Mutating a minibinder against an HTH gntR-type domain-containing protein

The target is an HTH gntR-type domain-containing protein.

Target sequence: MNLDFSSEIPIYIQIAQSIEDGILNGILNEDEVIPSTTEISVKFKINPATVAKGFNLLVDEGIIYKRRGVGMFVSSGSKEKLIQKRKDKFYSNYIVSLIEEAKKLNISTADIIEMIRKGE

Starting binder sequence: NNFEKLSFSEAFLLTEKLIDELPEDSPEYQEYERIMDYYMGQLDKAKSKEEEDKVEDEMRKEFVKLLKKINQ

Predicted complex (target, then binder):
Amino acid sequence: MNLDFSSEIPIYIQIAQSIEDGILNGILNEDEVIPSTTEISVKFKINPATVAKGFNLLVDEGIIYKRRGVGMFVSSGSKEKLIQKRKDKFYSNYIVSLIEEAKKLNISTADIIEMIRKGE
Amino acid sequence: NNFEKLSFSEAFLLTEKLIDELPEDSPEYQEYERIMDYYMGQLDKAKSKEEEDKVEDEMRKEFVKLLKKINQ
């Protein structure tokens, strides 16, 4: 888990994103336990309310679930949900920024397409 | 059991640990959920460090009260 305290991204979002990345990368598998609020709060010296807020985002989306007395676990189907969520946001997260920068540099749409094809 | 000396973080984490062992229909579990729902909402609305500190201090006091009830 890499947390950037100087980032404009709130820490609770970074916590949620780190768990999501672990699921997408196969580091955290379905029904696998994730670090507890206590473990993250103590290890990274993060306010436990901030950790809980990050976990609540994932619980609300059905990405993780709590098993009382045992811990927090990756929900079934979470990887597929996260892939779809990332696809739905792909345009706003990457393409808009690409187009805006291209306009500043006078890079045409045709040139952008050519650059993409070189990366294939 | 000197819960009054706990910091916000200590009170939060100890309360979470003890609540996890209680039935969901217990009065203490229900009070915990009320505290979390209200004060986490207040922290989301806080616009300054001073406001955050005030909300956290109030939340800490509520956790201390709850810890005393659980420990009876």
């Amino acid at each position: 888990m890499n947390l950037d305290f100087s980032s404009e991204i709130p820490i609770y979002i970074q916590i949620a994103q780190s768990i999501e990345d672990g699921i997408l990368n196969g580091i955290l598998n379905e029904d696998e336990v994730i670090p507890s609020t206590t473990e993250i709060s103590v290890k990274f010296k993060i306010n436990p309310a901030t950790v809980a807020k990050g976990f609540n985002l994932l619980v609300d989306e059905g990405i993780i679930y709590k098993r009382r007395g045992v811990g927090m676990f990756v929900s079934s189907g979470s990887k597929e949900k996260l892939i779809q969520k990332r696809k739905d946001k792909f345009y706003s997260n990457y393409i808009v920024s690409l187009i805006e920068e291209a306009k500043k540099l006078n890079i045409s749409t045709a040139d952008i397409i050519e650059m993409i094809r070189k990366g294939e | 059991n000197n819960f009054e000396k706990l910091s916000f973080s200590e009170a939060f984490l100890l309360t979470e640990k003890l609540i996890d062992e209680l039935p969901e229909d217990s009065p203490e579990y229900q009070e915990y959920e009320r505290i979390m729902d209200y004060y986490m909402g207040q922290l989301d609305k806080a616009k300054s460090k001073e406001e955050e500190d005030k909300v956290e201090d109030e939340m800490r006091k509520e956790f201390v009260k709850l810890l005393k009830k659980i420990n009876q």

All structures and binding effects described here are predicted by computation, and none has been measured.

The first design carries L13F and L22I, and it scores below the starting binder, our initial reference. Leu13, in the binder's first helix, rests against the target's Thr37, Thr38 and Pro48, while the backbone of loop residue Leu22 hydrogen-bonds to the target's Arg68. The mutant has no reliable pose. Phenylalanine may be too bulky for leucine's place, though either mutation could be responsible.

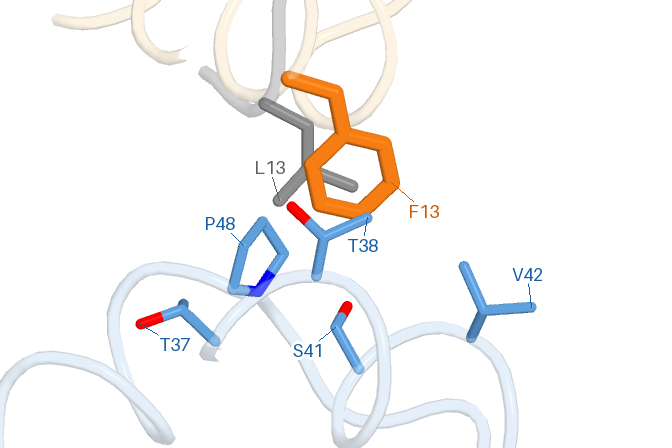
L13F beside the target's Thr37, Thr38, Ser41, Val42 and Pro48, with the old side chain gray, the new one orange and target residues blue. These views use one predicted model apiece and draw its polar contacts as dashes; a bond that most other predictions lack is treated as absent in the text.

With L22F and E56D, the modelled interaction gets much weaker. Glu56, in the binder's third helix, hydrogen-bonds to the target's Asn47, and aspartate, one carbon shorter, may not reach that far. The pose is too uncertain to separate this from the effect of a ring at position 22.

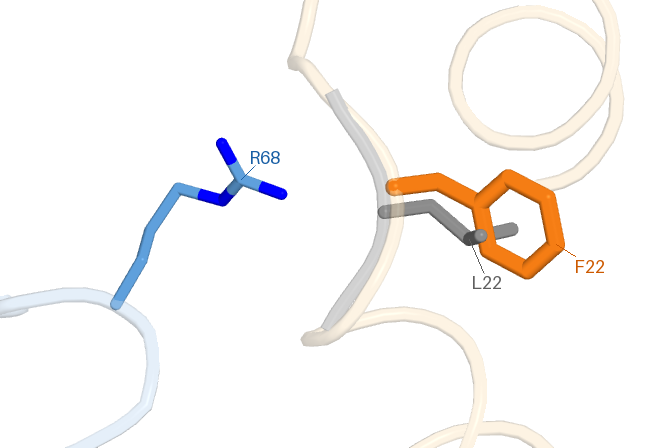
L22F near the target's Arg68, with the variant overlaid on the reference pose.

L14R with E52K scores about level with the reference, which stays in place. Neither binder position touches the target steadily before or after, which may be why added positive charge makes so little difference there.

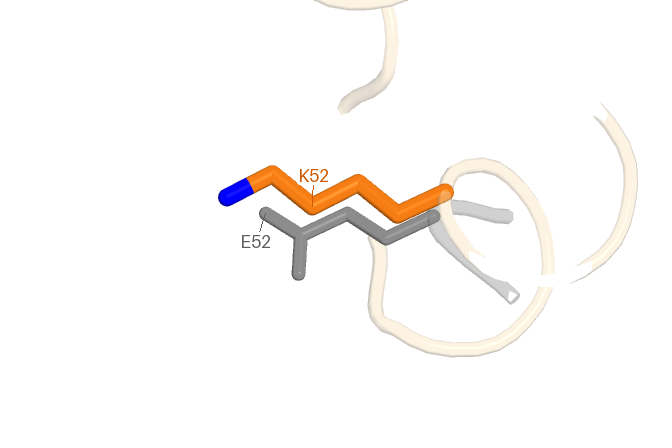
E52K, with no target residue close enough to draw.

The calculation strongly disfavors F12L with E16Q. In the first helix, Phe12 lies against the target's Pro48 and Ala49, whereas Glu16 only grazes Thr37. No dependable pose emerges. Leucine may cover that small nonpolar patch less well than a flat ring, although the charge lost at position 16 could also matter.

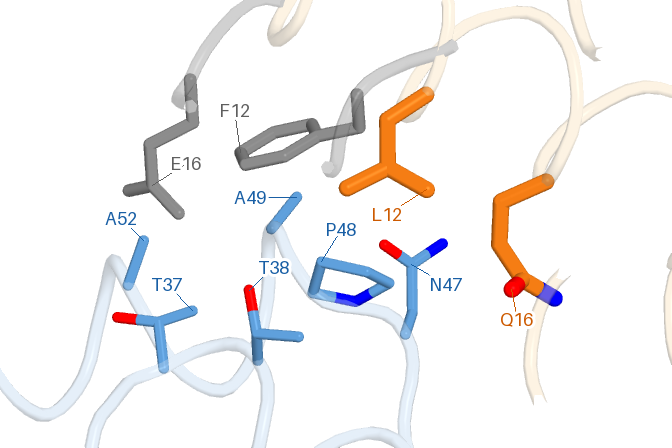
F12L and E16Q with the target's Thr37, Thr38, Asn47, Pro48, Ala49 and Ala52.

Combining L13I, E24W and E56N gives a score far below the reference and an uncertain pose. Three contacts are altered at once: Leu13 on the target's threonines and Pro48, loop residue Glu24 against Arg68, and Glu56 bonded to Asn47. Tryptophan removes a negative charge beside the arginine and asparagine shortens a hydrogen-bonding side chain, so several explanations are plausible.

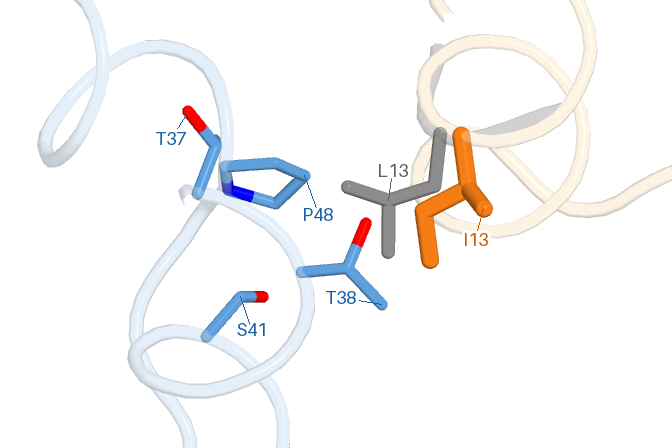
L13I with the target's Thr37, Thr38, Ser41 and Pro48.

L22V and S48G make the modelled interaction stronger. Val22 keeps the hydrogen bond to the target's Arg68, which uses the binder's backbone and needs no particular side chain. Binder position 48, in another loop, has no steady contact as serine or glycine. The binder's Asp20 now also nestles against the target's Gly69, perhaps reflecting a small local adjustment, but neither mutation can be credited alone. This design becomes the reference.

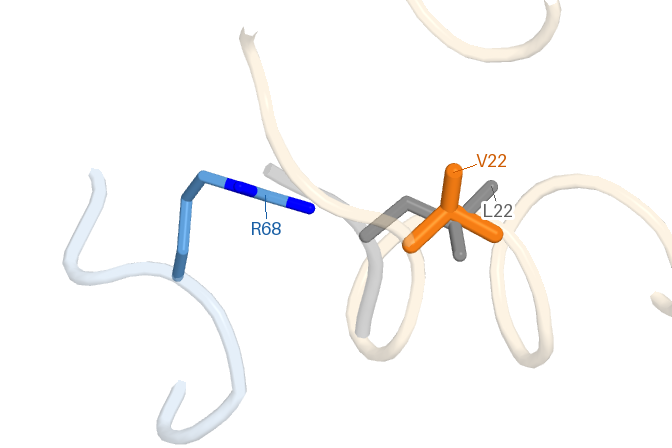
L22V near the target's Arg68.

Adding F8Y and D44L drops the score far below the new reference, and the binder cannot be placed with confidence. Phe8, in the first helix, sits against the target's Asn47 and Ala49, where tyrosine would have to accommodate a hydroxyl. Asp44, in the second helix, forms a salt bridge with the target's Lys53, which leucine cannot make.

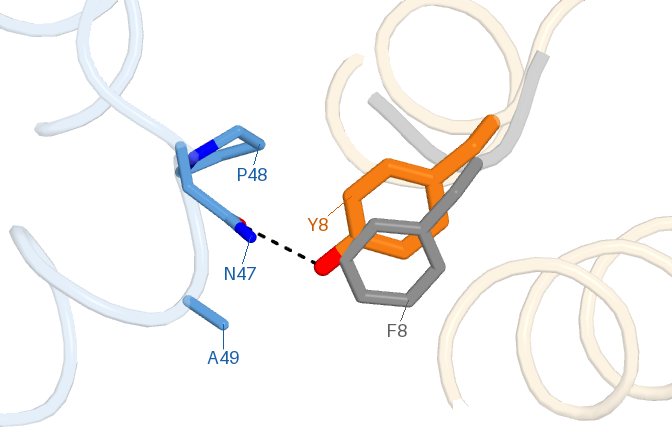
F8Y with the target's Asn47, Pro48 and Ala49.

The pair L13I and V22Y is heavily disfavored by the calculation. In the reference, Leu13 touches the target's Thr37, Thr38, Ser41 and Pro48, but Ile13 retains only Thr38 and Pro48. Isoleucine branches closer to the backbone, which probably changes its reach. Tyr22 keeps its backbone hydrogen bond, yet the target's Arg68 loses two other links the reference has: a hydrogen bond to the backbone of Ile19 and a salt bridge with Glu24.

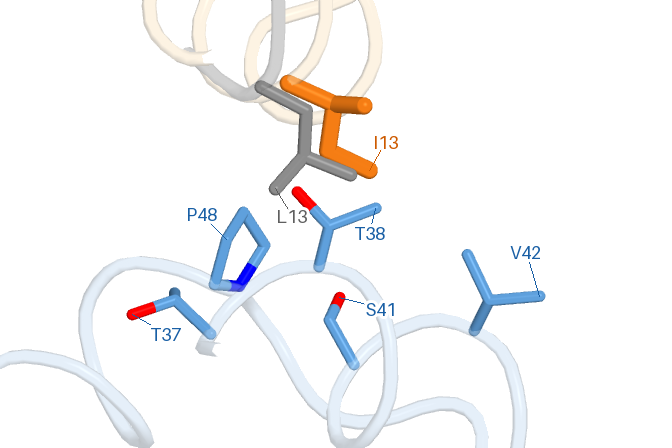
L13I among the target's Thr37, Thr38, Ser41, Val42 and Pro48.

D20E together with E24R greatly weakens the modelled interaction, leaving no trustworthy pose. Asp20, late in the first helix, forms a salt bridge with the target's Lys66 and hydrogen-bonds with Arg68 and Gly69. Glutamate preserves the charge but moves it outward. Arg24, meanwhile, replaces an acid paired with Arg68 by a like charge that would be expected to repel it.

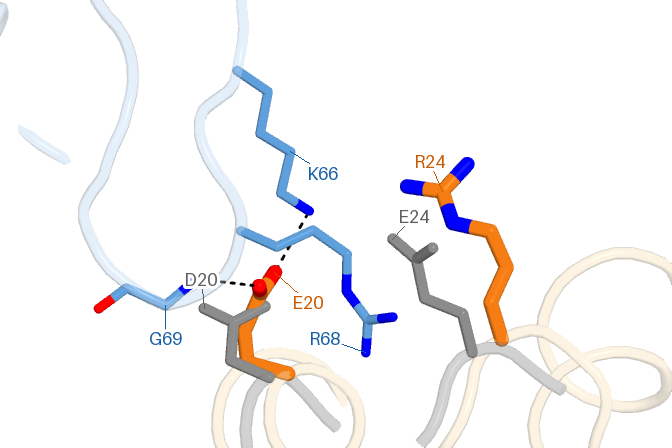
D20E and E24R with the target's Lys66, Arg68 and Gly69.

A design with D20N and Y29R scores far below the reference. Asparagine resembles Asp20 in size but lacks the charge to pair with the target's Lys66. Tyr29, in the second helix, lies against the target's Arg68, and the mutation swaps its ring for a positive group. The pose is unresolved, but both changes plausibly suit this basic patch poorly.

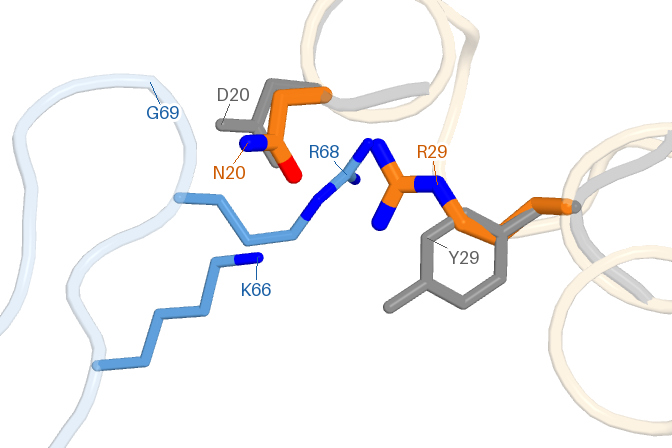
D20N and Y29R near the target's Lys66, Arg68 and Gly69, with the variant overlaid on the reference pose.

Under S9F, Y29H and M40Q, the modelled interaction becomes much weaker. In the reference, the binder's small Ser9 fits against Pro48, Tyr29 against Arg68, and second-helix Met40 against Ala49 and Lys53. Crowding at position 9, a smaller ring at 29 or a polar amide at 40 could each contribute, and there is no reliable pose to decide among them.

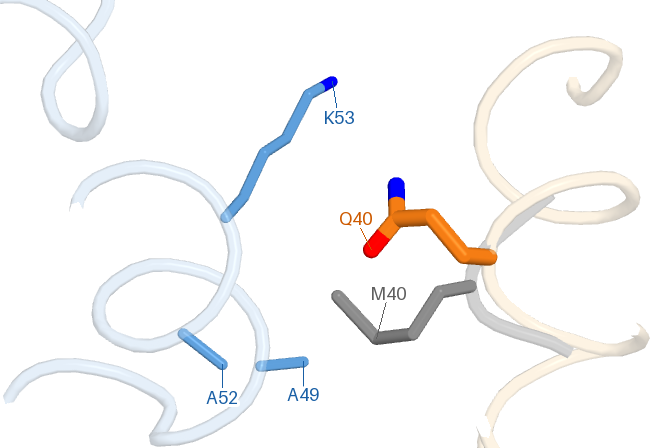
M40Q near the target's Ala49, Ala52 and Lys53, with the variant overlaid on the reference pose.

K5E with L18E is favored by the calculation and becomes the reference. Position 5 is in the binder's opening loop and position 18 in its first helix. Neither has a steady target contact before or after, so the contacts do not explain the gain.

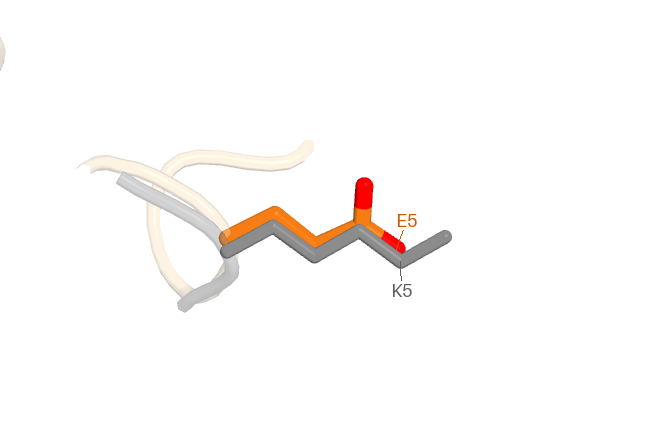
K5E, with no target residue close enough to draw.

F12I, D20N and E24D together score far below that reference, without a dependable pose. The binder gives up the ring that covers the target's Pro48 and Ala49, neutralizes the partner of Lys66, and shortens the acid that reaches Arg68. Each substitution looks conservative, but these contacts may depend on exact shape, charge and length.

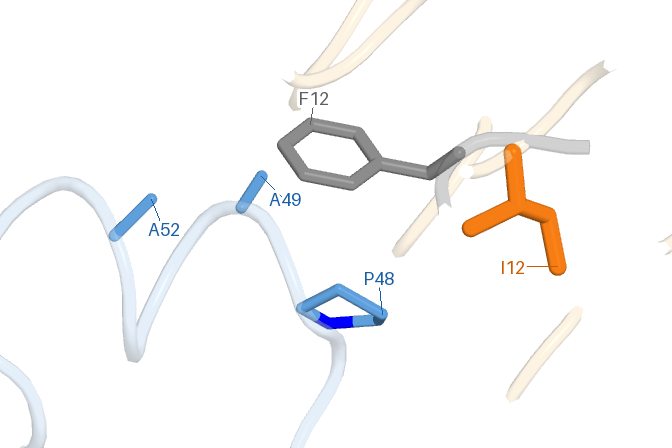
F12I with the target's Pro48, Ala49 and Ala52.

With I19A, E33K and E58K, the modelled interaction gets stronger, and all three are carried into a new reference. Ala19, in the first helix, keeps the backbone hydrogen bond that Ile19 makes to the target's Arg68. Positions 33 and 58, in the second and third helices, have no steady contact either way. The binder's Glu24 actually loses its salt bridge to Arg68, so that bridge appears dispensable and the contacts leave the gain unexplained.

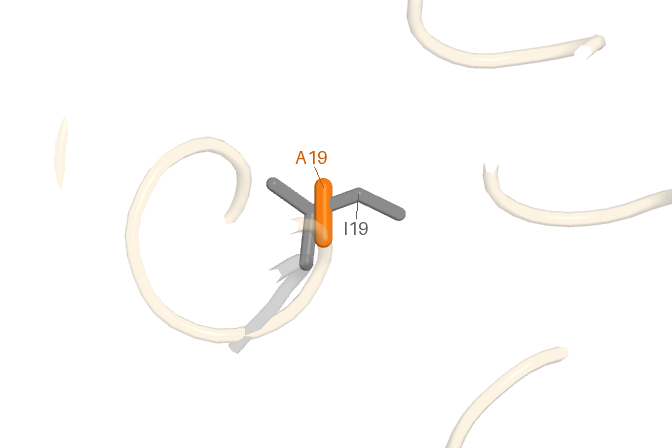
I19A, with no target residue close enough to draw.

The calculation strongly disfavors L13I, D20E and E21N. Ile13 again loses the target's Thr37 while holding Thr38 and Pro48. Glu20 keeps the salt bridge to Lys66 but loses the backbone hydrogen bond with Arg68, suggesting that charge alone does not reproduce the fit of aspartate. Neighboring position 21 only brushes Arg68 in either form, and the binder's Phe12 loses a contact the reference makes with the target's Ala52.

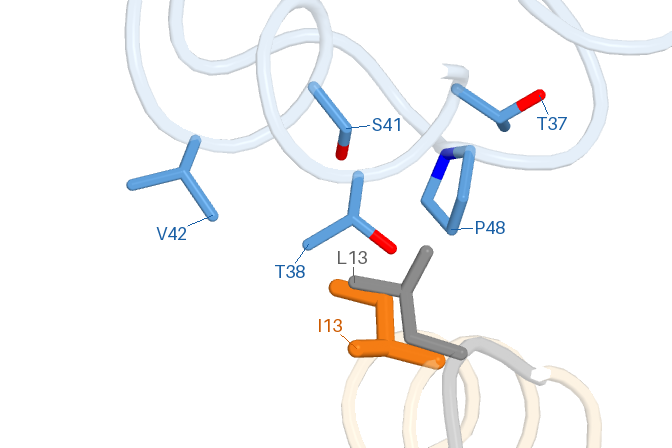
L13I beside the target's Thr37, Thr38, Ser41, Val42 and Pro48.

L13K, D20V and E21Q yield a much weaker modelled interaction and no reliable pose. Lysine puts a charge where Leu13 meets the target's threonines and Pro48, and valine cannot replace the salt bridge from Asp20 to Lys66. These seem likelier causes than the change at Glu21, which has only a glancing contact with Arg68.

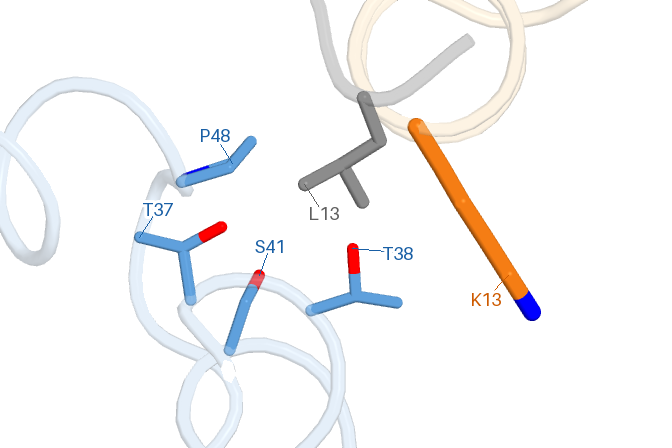
L13K with the target's Thr37, Thr38, Ser41 and Pro48.

The best design overall carries K5E, L18E, I19A, L22V, E33K, S48G and E58K. It scores far above the starting binder, and its interface is predicted with confidence.

Final binder sequence: NNFEELSFSEAFLLTEKEADEVPEDSPEYQEYKRIMDYYMGQLDKAKGKEEEDKVEDKMRKEFVKLLKKINQ

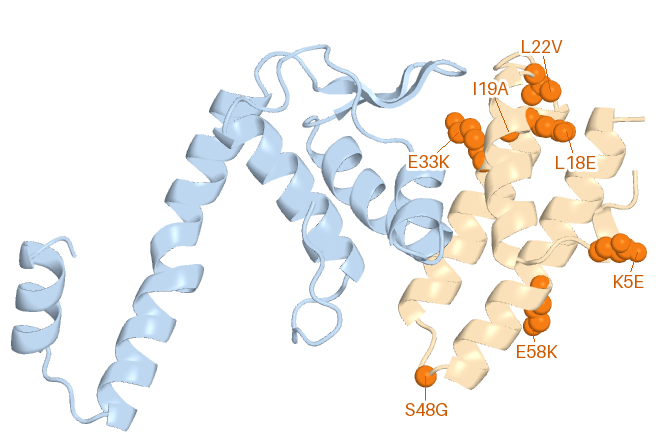
The final complex, with the target pale blue, the binder pale orange and side chains that differ from the start shown as orange spheres.

The predictions favor a binder that preserves two contact regions. In one, aromatic Phe8 and Phe12, small Ser9, and aliphatic Leu13 and Met40 cover the target surface formed by Thr37, Thr38, Asn47, Pro48, Ala49 and Ala52. Alongside them, the binder's Asp44 pairs with Lys53 and its longer Glu56 reaches Asn47. In the other, a short acid at binder position 20 pairs with the target's Lys66, while Glu24, the ring of Tyr29 and backbone hydrogen bonds from positions 19, 20 and 22 engage Arg68.

The favored designs change only residues that have no steady target contact or that bond through their backbone, where small side chains at 19 and 22 are accepted. The predictions argue against replacing Leu13 or Asp20, even with close relatives, and against losing the ring at 12, adding one at 22, or placing positive charge at 24 or 29. Because every design changes several residues together, these preferences for single positions remain inferences.